The target is an ester cyclase from Deinococcus malanensis, possibly a single domain of the protein. The site combines helices, strands and loops, and the binder is a nanobody.

Target sequence: MTGTLEQTQSMATREFMGRYAQALQGPKTPERLNELIADDTLLRHIAEAEAALPGYTIDVEDLVIEGSKAVLRGRLCGVQRGEFHGVPPTGREVNVPIFVMYDVQNGRITRHWMMLDTLAMMQQLGVVSA

Starting nanobody: QVQLVESGGGLVQPGGSLRLSCAASGFTIDNYIMAWFRQAPGKEREGVSWLFVGQGVTTYVDSVKDRFTISRHNANNTVYLQMNMLKPEDTAIYYCAAFPDFFSSSSDDESSYWGQGTQVTVSS

Predicted structure:
Amino acid sequence: MTGTLEQTQSMATREFMGRYAQALQGPKTPERLNELIADDTLLRHIAEAEAALPGYTIDVEDLVIEGSKAVLRGRLCGVQRGEFHGVPPTGREVNVPIFVMYDVQNGRITRHWMMLDTLAMMQQLGVVSA
Amino acid sequence: QVQLVESGGGLVQPGGSLRLSCAASGFTIDNYIMAWFRQAPGKEREGVSWLFVGQGVTTYVDSVKDRFTISRHNANNTVYLQMNMLKPEDTAIYYCAAFPDFFSSSSDDESSYWGQGTQVTVSS
């Protein structure tokens, strides 16, 4: 009984994450994102990332699904064309490893935990010497 | 309940030094970008220095590079700006800011926070 419910949740989570991963490759309008995300903090972080790296993508390399949780392993890719917390735009490309864990409820992301290789990003942007 | 409180501003002669402090309360700075901004009379507020606390990375605008140093003290949730070789052009209100680090973030992170500012005046 419990295992069957978890398998059904995992299938739904995987189907959702497929749609979400595809959305991360395209335009990130508030209307589109609100259909996929109920986590207000994640919405804010995406808006901030889009402002700094217009048109950025998350290139998915792997997904691990269990029940309503998903872990995305991938790469954050973009070009810094906008200001980030007062840091002027560099015009440089970034391509860095990223991991994000999500809670998915009722077809929308309700929580997230994200880590990426920030040192690599800062080096690619020229903010930190190699 | 969240607060950033700046201190250490004042009047100093050209070539002098000041150390600004920013004490954070109501949150831990570990997953934040801590920053100093300044606003001179009649000008837009501008970023000066950033500390990516989780990674220990610092950066500066060119005009203060090699003169200013941003740092933190591990035990007291406080960020500092050591300002050396001060010039009249550095005269401004200095603000401490905390931004959630989207490079290392979660649903538990809050909005950006700003302090009230501390005046730095560099004058003969």
């Amino acid at each position: 009984m419990t295992g069957t419910l978890e398998q059904t949740q995992s299938m739904a989570t995987r189907e959702f994450m497929g749609r979400y991963a595809q959305a991360l490759q395209g335009p990130k309008t508030p209307e589109r994102l609100n259909e996929l995300i109920a986590d207000d903090t994640l919405l804010r972080h995406i808006a901030e990332a889009e402002a700094a790296l217009p048109g950025y993508t998350i290139d998915v390399e792997d997904l691990v699904i269990e029940g309503s949780k998903a872990v995305l392993r991938g790469r954050l890719c973009g070009v810094q064309r906008g200001e980030f917390h007062g840091v002027p735009p560099t015009g440089r490309e970034v391509n860095v490893p990223i991991f994000v864990m999500y809670d998915v409820q009722n077809g929308r992301i309700t929580r997230h935990w994200m880590m990426l290789d920030t040192l690599a990003m800062m080096q690619q942007l020229g903010v930190v010497s190699a | 309940q969240v607060q950033l409180v700046e201190s250490g501003g004042g009047l100093v002669q050209p070539g002098g030094s000041l150390r600004l402090s920013c004490a954070a309360s109501g949150f831990t700075i570990d997953n934040y970008i801590m920053a100093w901004f300044r606003q001179a009379p009649g000008k837009e507020r501008e970023g000066v220095s950033w500390l990516f606390v989780g990674q220990g990375v610092t950066t500066y605008v060119d005009s203060v590079k090699d003169r200013f140093t941003i740092s933190r003290h591990n035990a007291n949730n406080t960020v500092y700006l050591q300002m050396n070789m001060l010039k009249p052009e550095d005269t401004a209100i200095y603000y401490c800011a905390a931004f959630p680090d989207f490079f290392s973030s979660s649903s538990d992170d809050e909005s950006s926070y700003w302090g009230q500012g501390t005046q730095v005046t560099v004058s003969s």

Numbering is sequential along each chain, not by an antibody scheme. All structures are predicted, and every binding outcome is computed from their interfaces rather than measured.

At the start, the nanobody's CDR3 runs along the target strand from Arg111 to Met114 and reaches Leu116 and His45. CDR2 lies against the target's His85 to Val87 loop and against Met122, Val127 and Val128. Mutations are always in the nanobody.

## Step 1: position 99

Phenylalanine 99 to valine changes a CDR3 residue that rests against the target's His85. Predicted binding is reduced. The variant cannot be placed on the target with confidence, so its contacts are unknown. Valine, short and branched near the backbone, may not reach His85. The starting design stays.

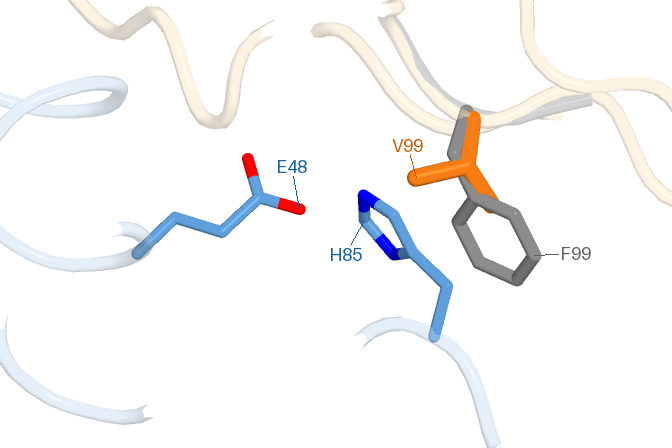
Phenylalanine 99 to valine, laid onto the earlier pose near target Glu48 and His85, with the old side chain gray, the new one orange and target residues blue. In every panel, a dashed line is a polar contact in that particular model; the description keeps to bonds found in a majority of the models.

## Step 2: positions 100 and 104

Proline 100 to alanine comes with serine 104 to valine, both in CDR3. The proline grazes target His85, and the serine brushes Met114 to Leu116. Predicted binding is about the same, and neither is kept. Ala100 has no stable contact, and Val104 only skims target His45 and Met114. The binder's Trp50 gains target Met122, while its Val57 loses Val128 and its Phe103 loses Leu116, changes that may offset each other.

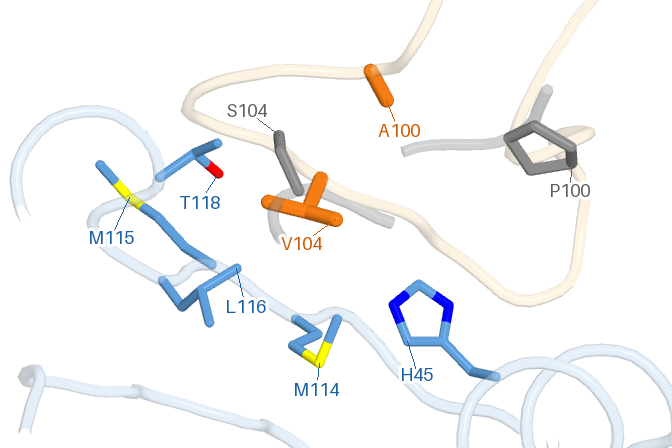
Serine 104 to valine and proline 100 to alanine, with target His45, Met114, Met115, Leu116 and Thr118.

## Step 3: position 103

Phenylalanine 103 to serine replaces a CDR3 ring that sits against target Phe84, Leu116 and Met121; its backbone also hydrogen-bonds to Leu116. Predicted binding is greatly improved, making this the best design so far.

Ser103 only brushes target Met115, but the pose shifts. The binder's Phe102 now meets Leu116, and its Trp50 trades Val87 for Met122 and Val127. Binder Val57 loses Val128, and Ser105 its bond to His45. Removing the ring probably lets its neighbor settle in, so even a well-connected residue can obstruct a better arrangement.

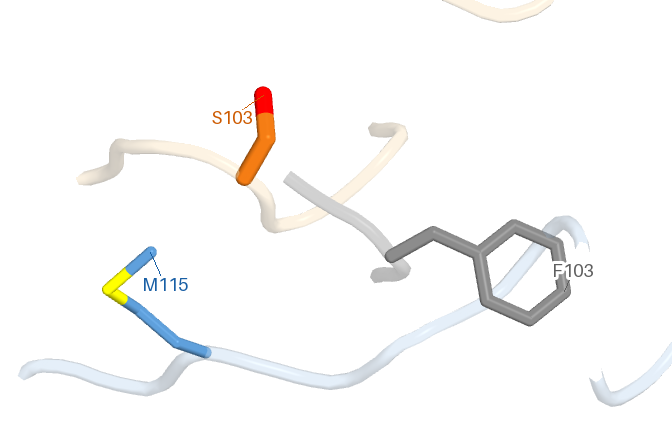
Phenylalanine 103 to serine beside target Met115, with the old binder laid onto the new pose.

## Step 4: position 109

Aspartate 109 to leucine alters a CDR3 residue with no lasting target contact. Predicted binding is essentially unchanged, and the aspartate stays. Leu109 only skirts the target's Thr41, Arg44 and His45, probably burying too little surface to matter.

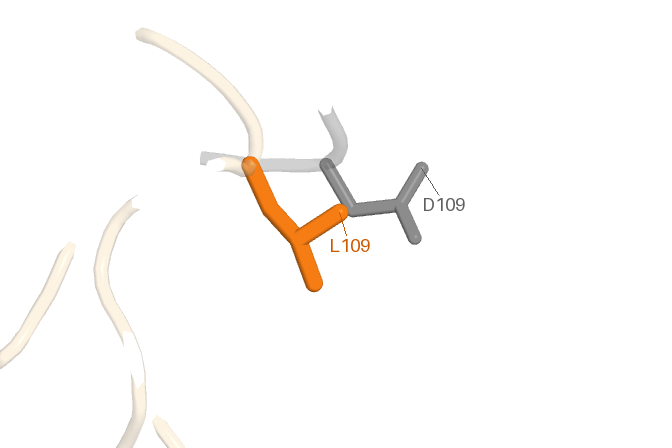
Aspartate 109 to leucine, with no target residue close enough to draw.

## Step 5: positions 33 and 102

Isoleucine 33 to serine, in CDR1, is paired with phenylalanine 102 to isoleucine. Ile33 lightly touches target His85 and Thr118. Phe102 nestles against His45, Met114 and Leu116, with a backbone hydrogen bond to Leu116. The pair is expected to hurt binding badly and is dropped.

The pose moves, Ser33 has no stable contact, Ile102 just grazes Met114 and Leu116, and the binder's Phe52 loses Val128. The missing ring is a plausible cause, but this step cannot separate the mutations.

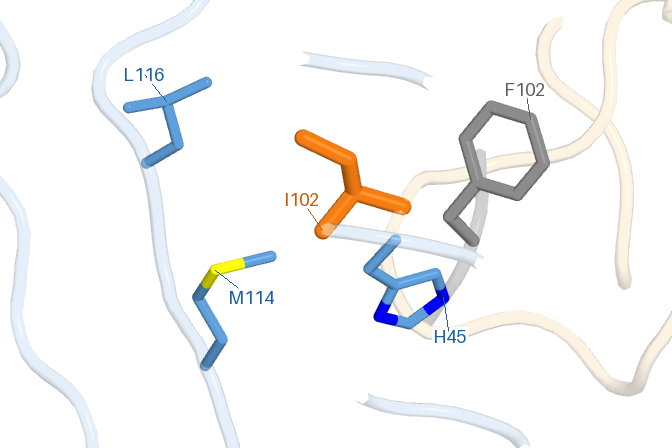
Phenylalanine 102 to isoleucine near target His45, Met114 and Leu116, with the old binder laid onto the new pose.

## Step 6: positions 102 and 108

Phenylalanine 102 to proline changes the same ring, while aspartate 108 to leucine replaces the salt-bridge partner of target Arg111. Predicted binding is reduced, so both are discarded. Pro102 retains only its packing with Leu116; proline has no backbone NH to donate a hydrogen bond. Leu108 lies against Trp113 and Met114 but cannot pair with a charge. Either loss could be responsible.

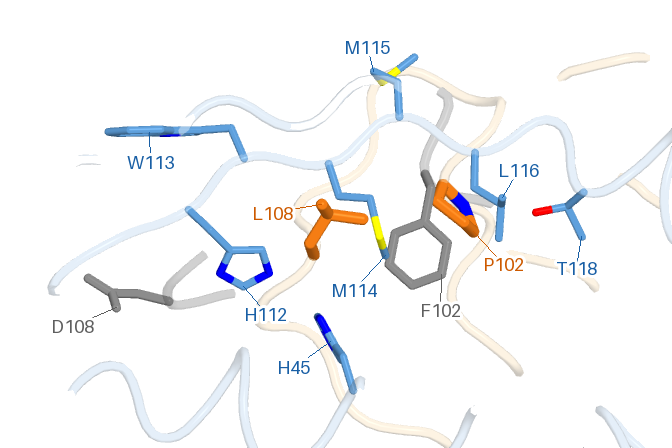
Phenylalanine 102 to proline and aspartate 108 to leucine, with target His45, His112 to Leu116 and Thr118.

## Step 7: position 106

Serine 106 to threonine adds a methyl group where CDR3 brushes target His112 and Trp113. Little change in binding is predicted, and the serine remains. Thr106 touches Met114 and Met115 just as lightly, so the methyl seems to find nothing to fill.

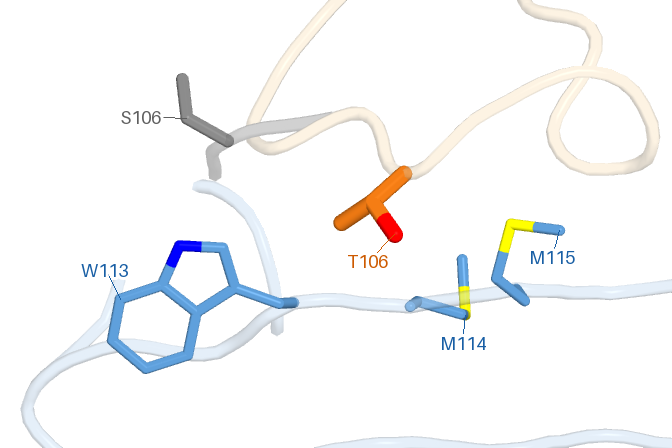
Serine 106 to threonine near target Trp113, Met114 and Met115, with the old binder laid onto the new pose.

## Step 8: position 99

Phenylalanine 99 to leucine revisits the residue lying against target His85. This is expected to help binding and joins Ser103 in the best design so far.

Leu99 keeps the His85 contact. Backbone hydrogen bonds appear from binder Gly47 to target Gly86 and from Ser105 to Met114, and binder Ser107 bonds to Asp39. Leucine reaches farther than valine and is less bulky than phenylalanine, which may let the surrounding backbone seat more closely.

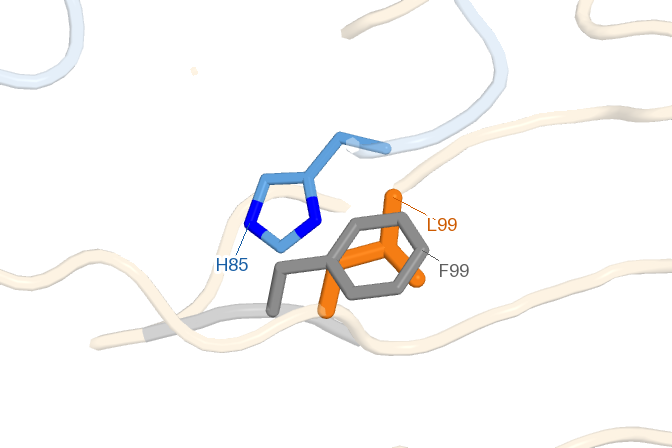
Phenylalanine 99 to leucine beside target His85.

## Step 9: position 109

Aspartate 109 to serine changes a residue whose backbone now hydrogen-bonds to target Arg44. Predicted binding holds level, and the mutation is not kept. Ser109 merely grazes Thr41 and Arg44, while the binder's Phe102 picks up Phe84. With leucine also tolerated, this side chain appears to matter little.

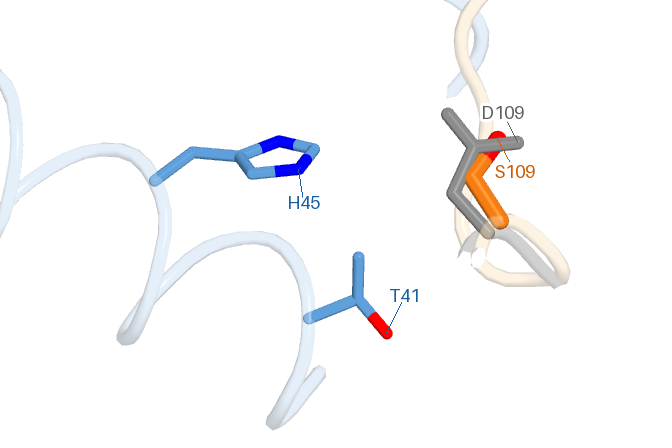
Aspartate 109 to serine near target Thr41 and His45.

## Step 10: position 102

Phenylalanine 102 to isoleucine is now made alone. The ring contacts target His45, Met114 and Leu116, and its backbone bonds to Leu116 and Thr118. Predicted binding is sharply reduced, so phenylalanine stays.

Ile102 lies against Phe84, Leu116 and Met121, giving up His45, Met114 and both bonds. The binder's Trp50 slips from Met122 and Val127 back to Val87. This resembles the starting arrangement and suggests that hydrophobicity is not enough without the ring's shape and reach.

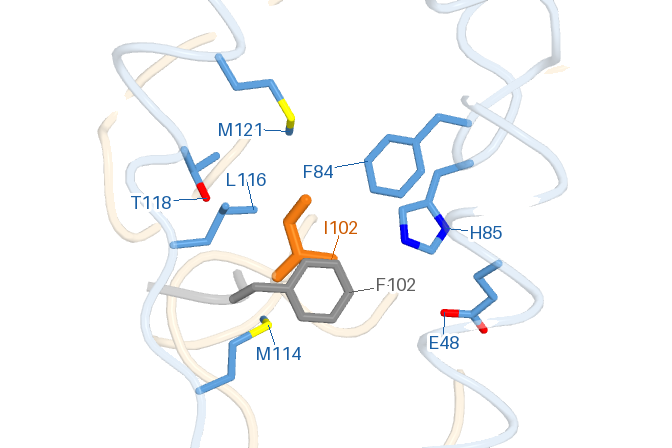
Phenylalanine 102 to isoleucine among target Glu48, Phe84, His85, Met114, Leu116, Thr118 and Met121.

## Step 11: positions 102 and 110

Phenylalanine 102 to glutamine accompanies glutamate 110 to glutamine. Phe102 has the contacts just described, whereas Glu110, also in CDR3, only brushes target Arg44. A large drop in binding is predicted, and neither is retained.

Gln102 keeps only the backbone bond to Thr118, Gln110 has no lasting contact, and the binder's Pro100 loses its backbone bond to His85. A flexible polar chain probably substitutes poorly for the ring, though the lost charge at 110 may contribute.

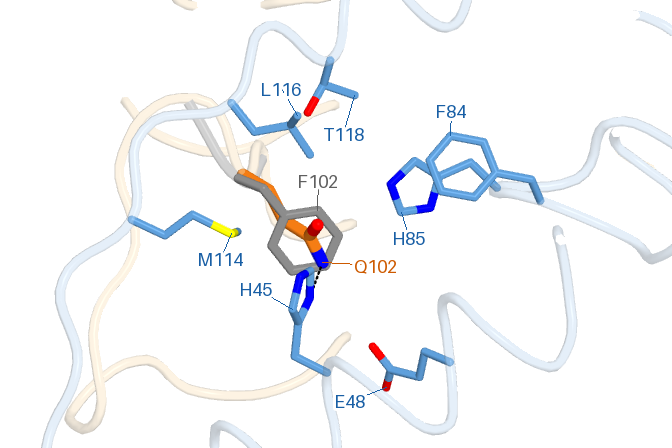
Phenylalanine 102 to glutamine among target His45, Glu48, Phe84, His85, Met114, Leu116 and Thr118.

## Step 12: positions 100 and 102

Proline 100 to leucine is combined with phenylalanine 102 to tyrosine. Pro100 bonds to target His85 through its backbone, and Phe102 spans His45, Met114 and Leu116. Predicted binding is improved, and both enter the best design so far.

Leu100 keeps the His85 bond. Tyr102 preserves the phenylalanine's contacts and adds a hydrogen bond to target Glu48. The binder's Ser111 also bonds to Glu48, while its Gly47 lets go of Gly86. A hydroxyl meeting a carboxylate is an attractive explanation, but the leucine's share is unknown.

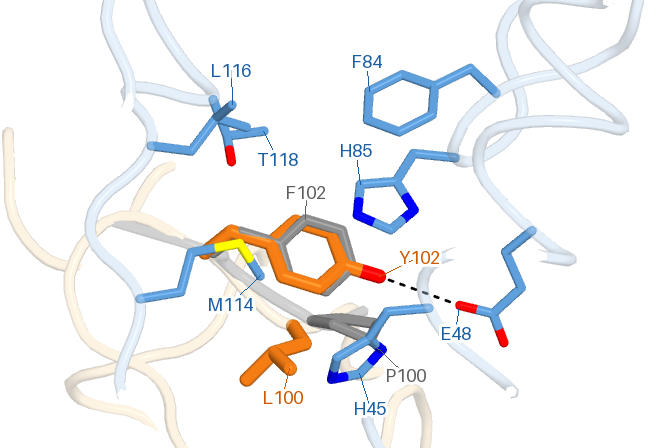
Phenylalanine 102 to tyrosine and proline 100 to leucine, with target His45, Glu48, Phe84, His85, Met114, Leu116 and Thr118.

## Step 13: positions 52 and 111

Phenylalanine 52 to tyrosine, in CDR2, comes with serine 111 to alanine. Phe52 sits among target Thr118, Leu119, Met122 and Val128, and Ser111 bonds to Glu48. Together they are expected to hurt binding severely and are set aside.

Tyr52 only skims Thr118 and Met122, and Ala111 has no stable contact. Binder Gln55 loses Leu119, and Leu100 its bond to His85. A hydroxyl may fit poorly in this largely nonpolar patch, although neither mutation is tested alone.

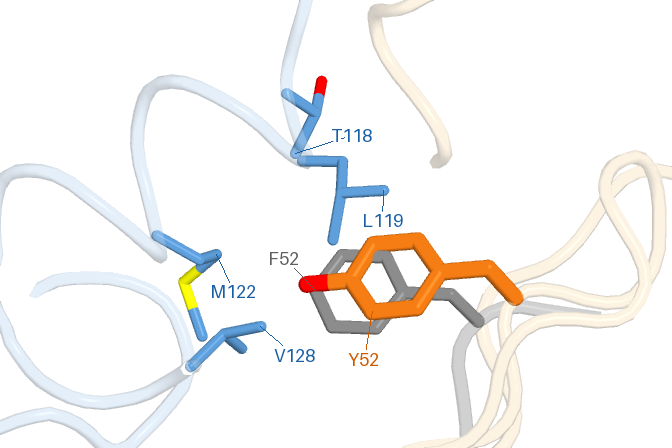
Phenylalanine 52 to tyrosine near target Thr118, Leu119, Met122 and Val128.

## Step 14: position 55

Glutamine 55 to phenylalanine changes a CDR2 residue resting on target Leu119. Predicted binding is much reduced, and glutamine stays. Phe55 still meets Leu119. Binder Ser111 loses its Glu48 bond, while Tyr102 gains Phe84 and Asp109 bonds to Arg44. These contacts do not explain so large a fall.

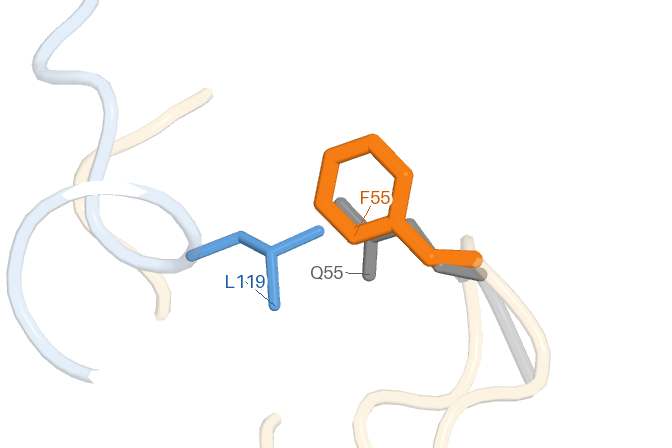
Glutamine 55 to phenylalanine beside target Leu119.

## Step 15: position 104

Serine 104 to phenylalanine enlarges a residue that grazes target Met114. Predicted binding is about unchanged, and the mutation is left out. Phe104 makes the same faint contact, so its ring probably stays mostly outside the interface. Binder Gly47 regains Gly86 and Tyr102 meets Phe84, while Ser111 loses its Glu48 bond, suggesting that bond is not essential.

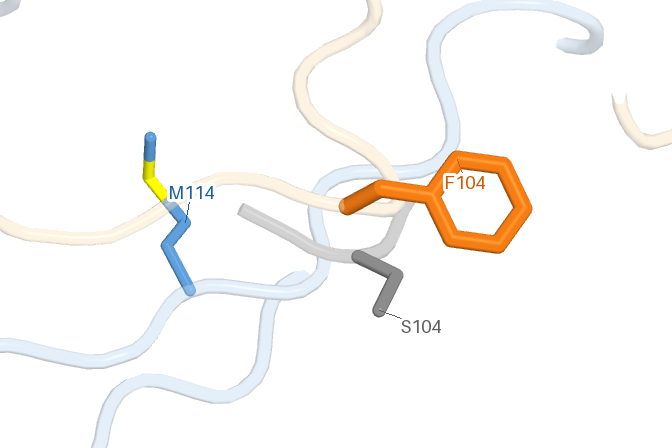
Serine 104 to phenylalanine beside target Met114.

## What the predictions favor

The best design overall comes from step 12 and carries Leu99, Leu100, Tyr102 and Ser103. Its modelled interface is confident, and its predicted binding is greatly improved over the start.

Final nanobody: QVQLVESGGGLVQPGGSLRLSCAASGFTIDNYIMAWFRQAPGKEREGVSWLFVGQGVTTYVDSVKDRFTISRHNANNTVYLQMNMLKPEDTAIYYCAALLDYSSSSSDDESSYWGQGTQVTVSS

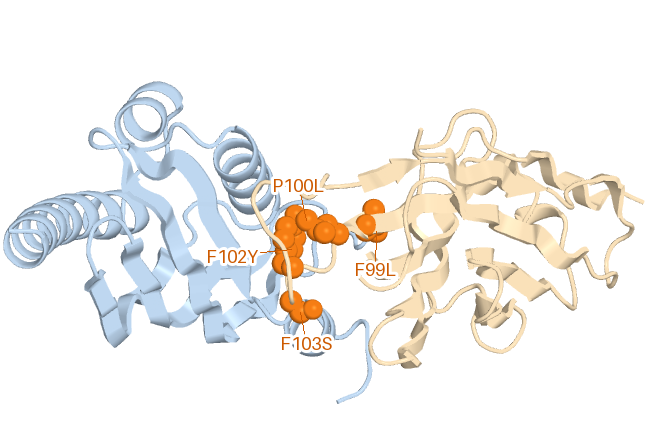
The final complex, with the target pale blue, the binder pale orange and side chains that differ from the start as orange spheres.

The predictions favor an aromatic residue at binder position 102, against target His45, Met114 and Leu116, with tyrosine also reaching Glu48. Beside it they favor a small serine at 103, and at 99 a leucine against His85.

Along the target strand, binder residues 102, 103, 105 and 107 make backbone hydrogen bonds to Leu116, Met114 and His112. Polar side chains anchor the end, with Ser107 bonding to target Asp39 and Asp108 pairing with Arg111. In CDR2, Trp50, Phe52, Val57 and Thr59 cover the largely nonpolar surface of target Leu119, Met122, Val127 and Val128. The substitutions tried at binder positions 104, 106 and 109 make little predicted difference.

The predictions argue against valine at 99, isoleucine at 102, and phenylalanine at 55 or 103. Proline or glutamine at 102, serine at 33, tyrosine at 52 and leucine at 108 also warrant caution, though each was tried only alongside another mutation.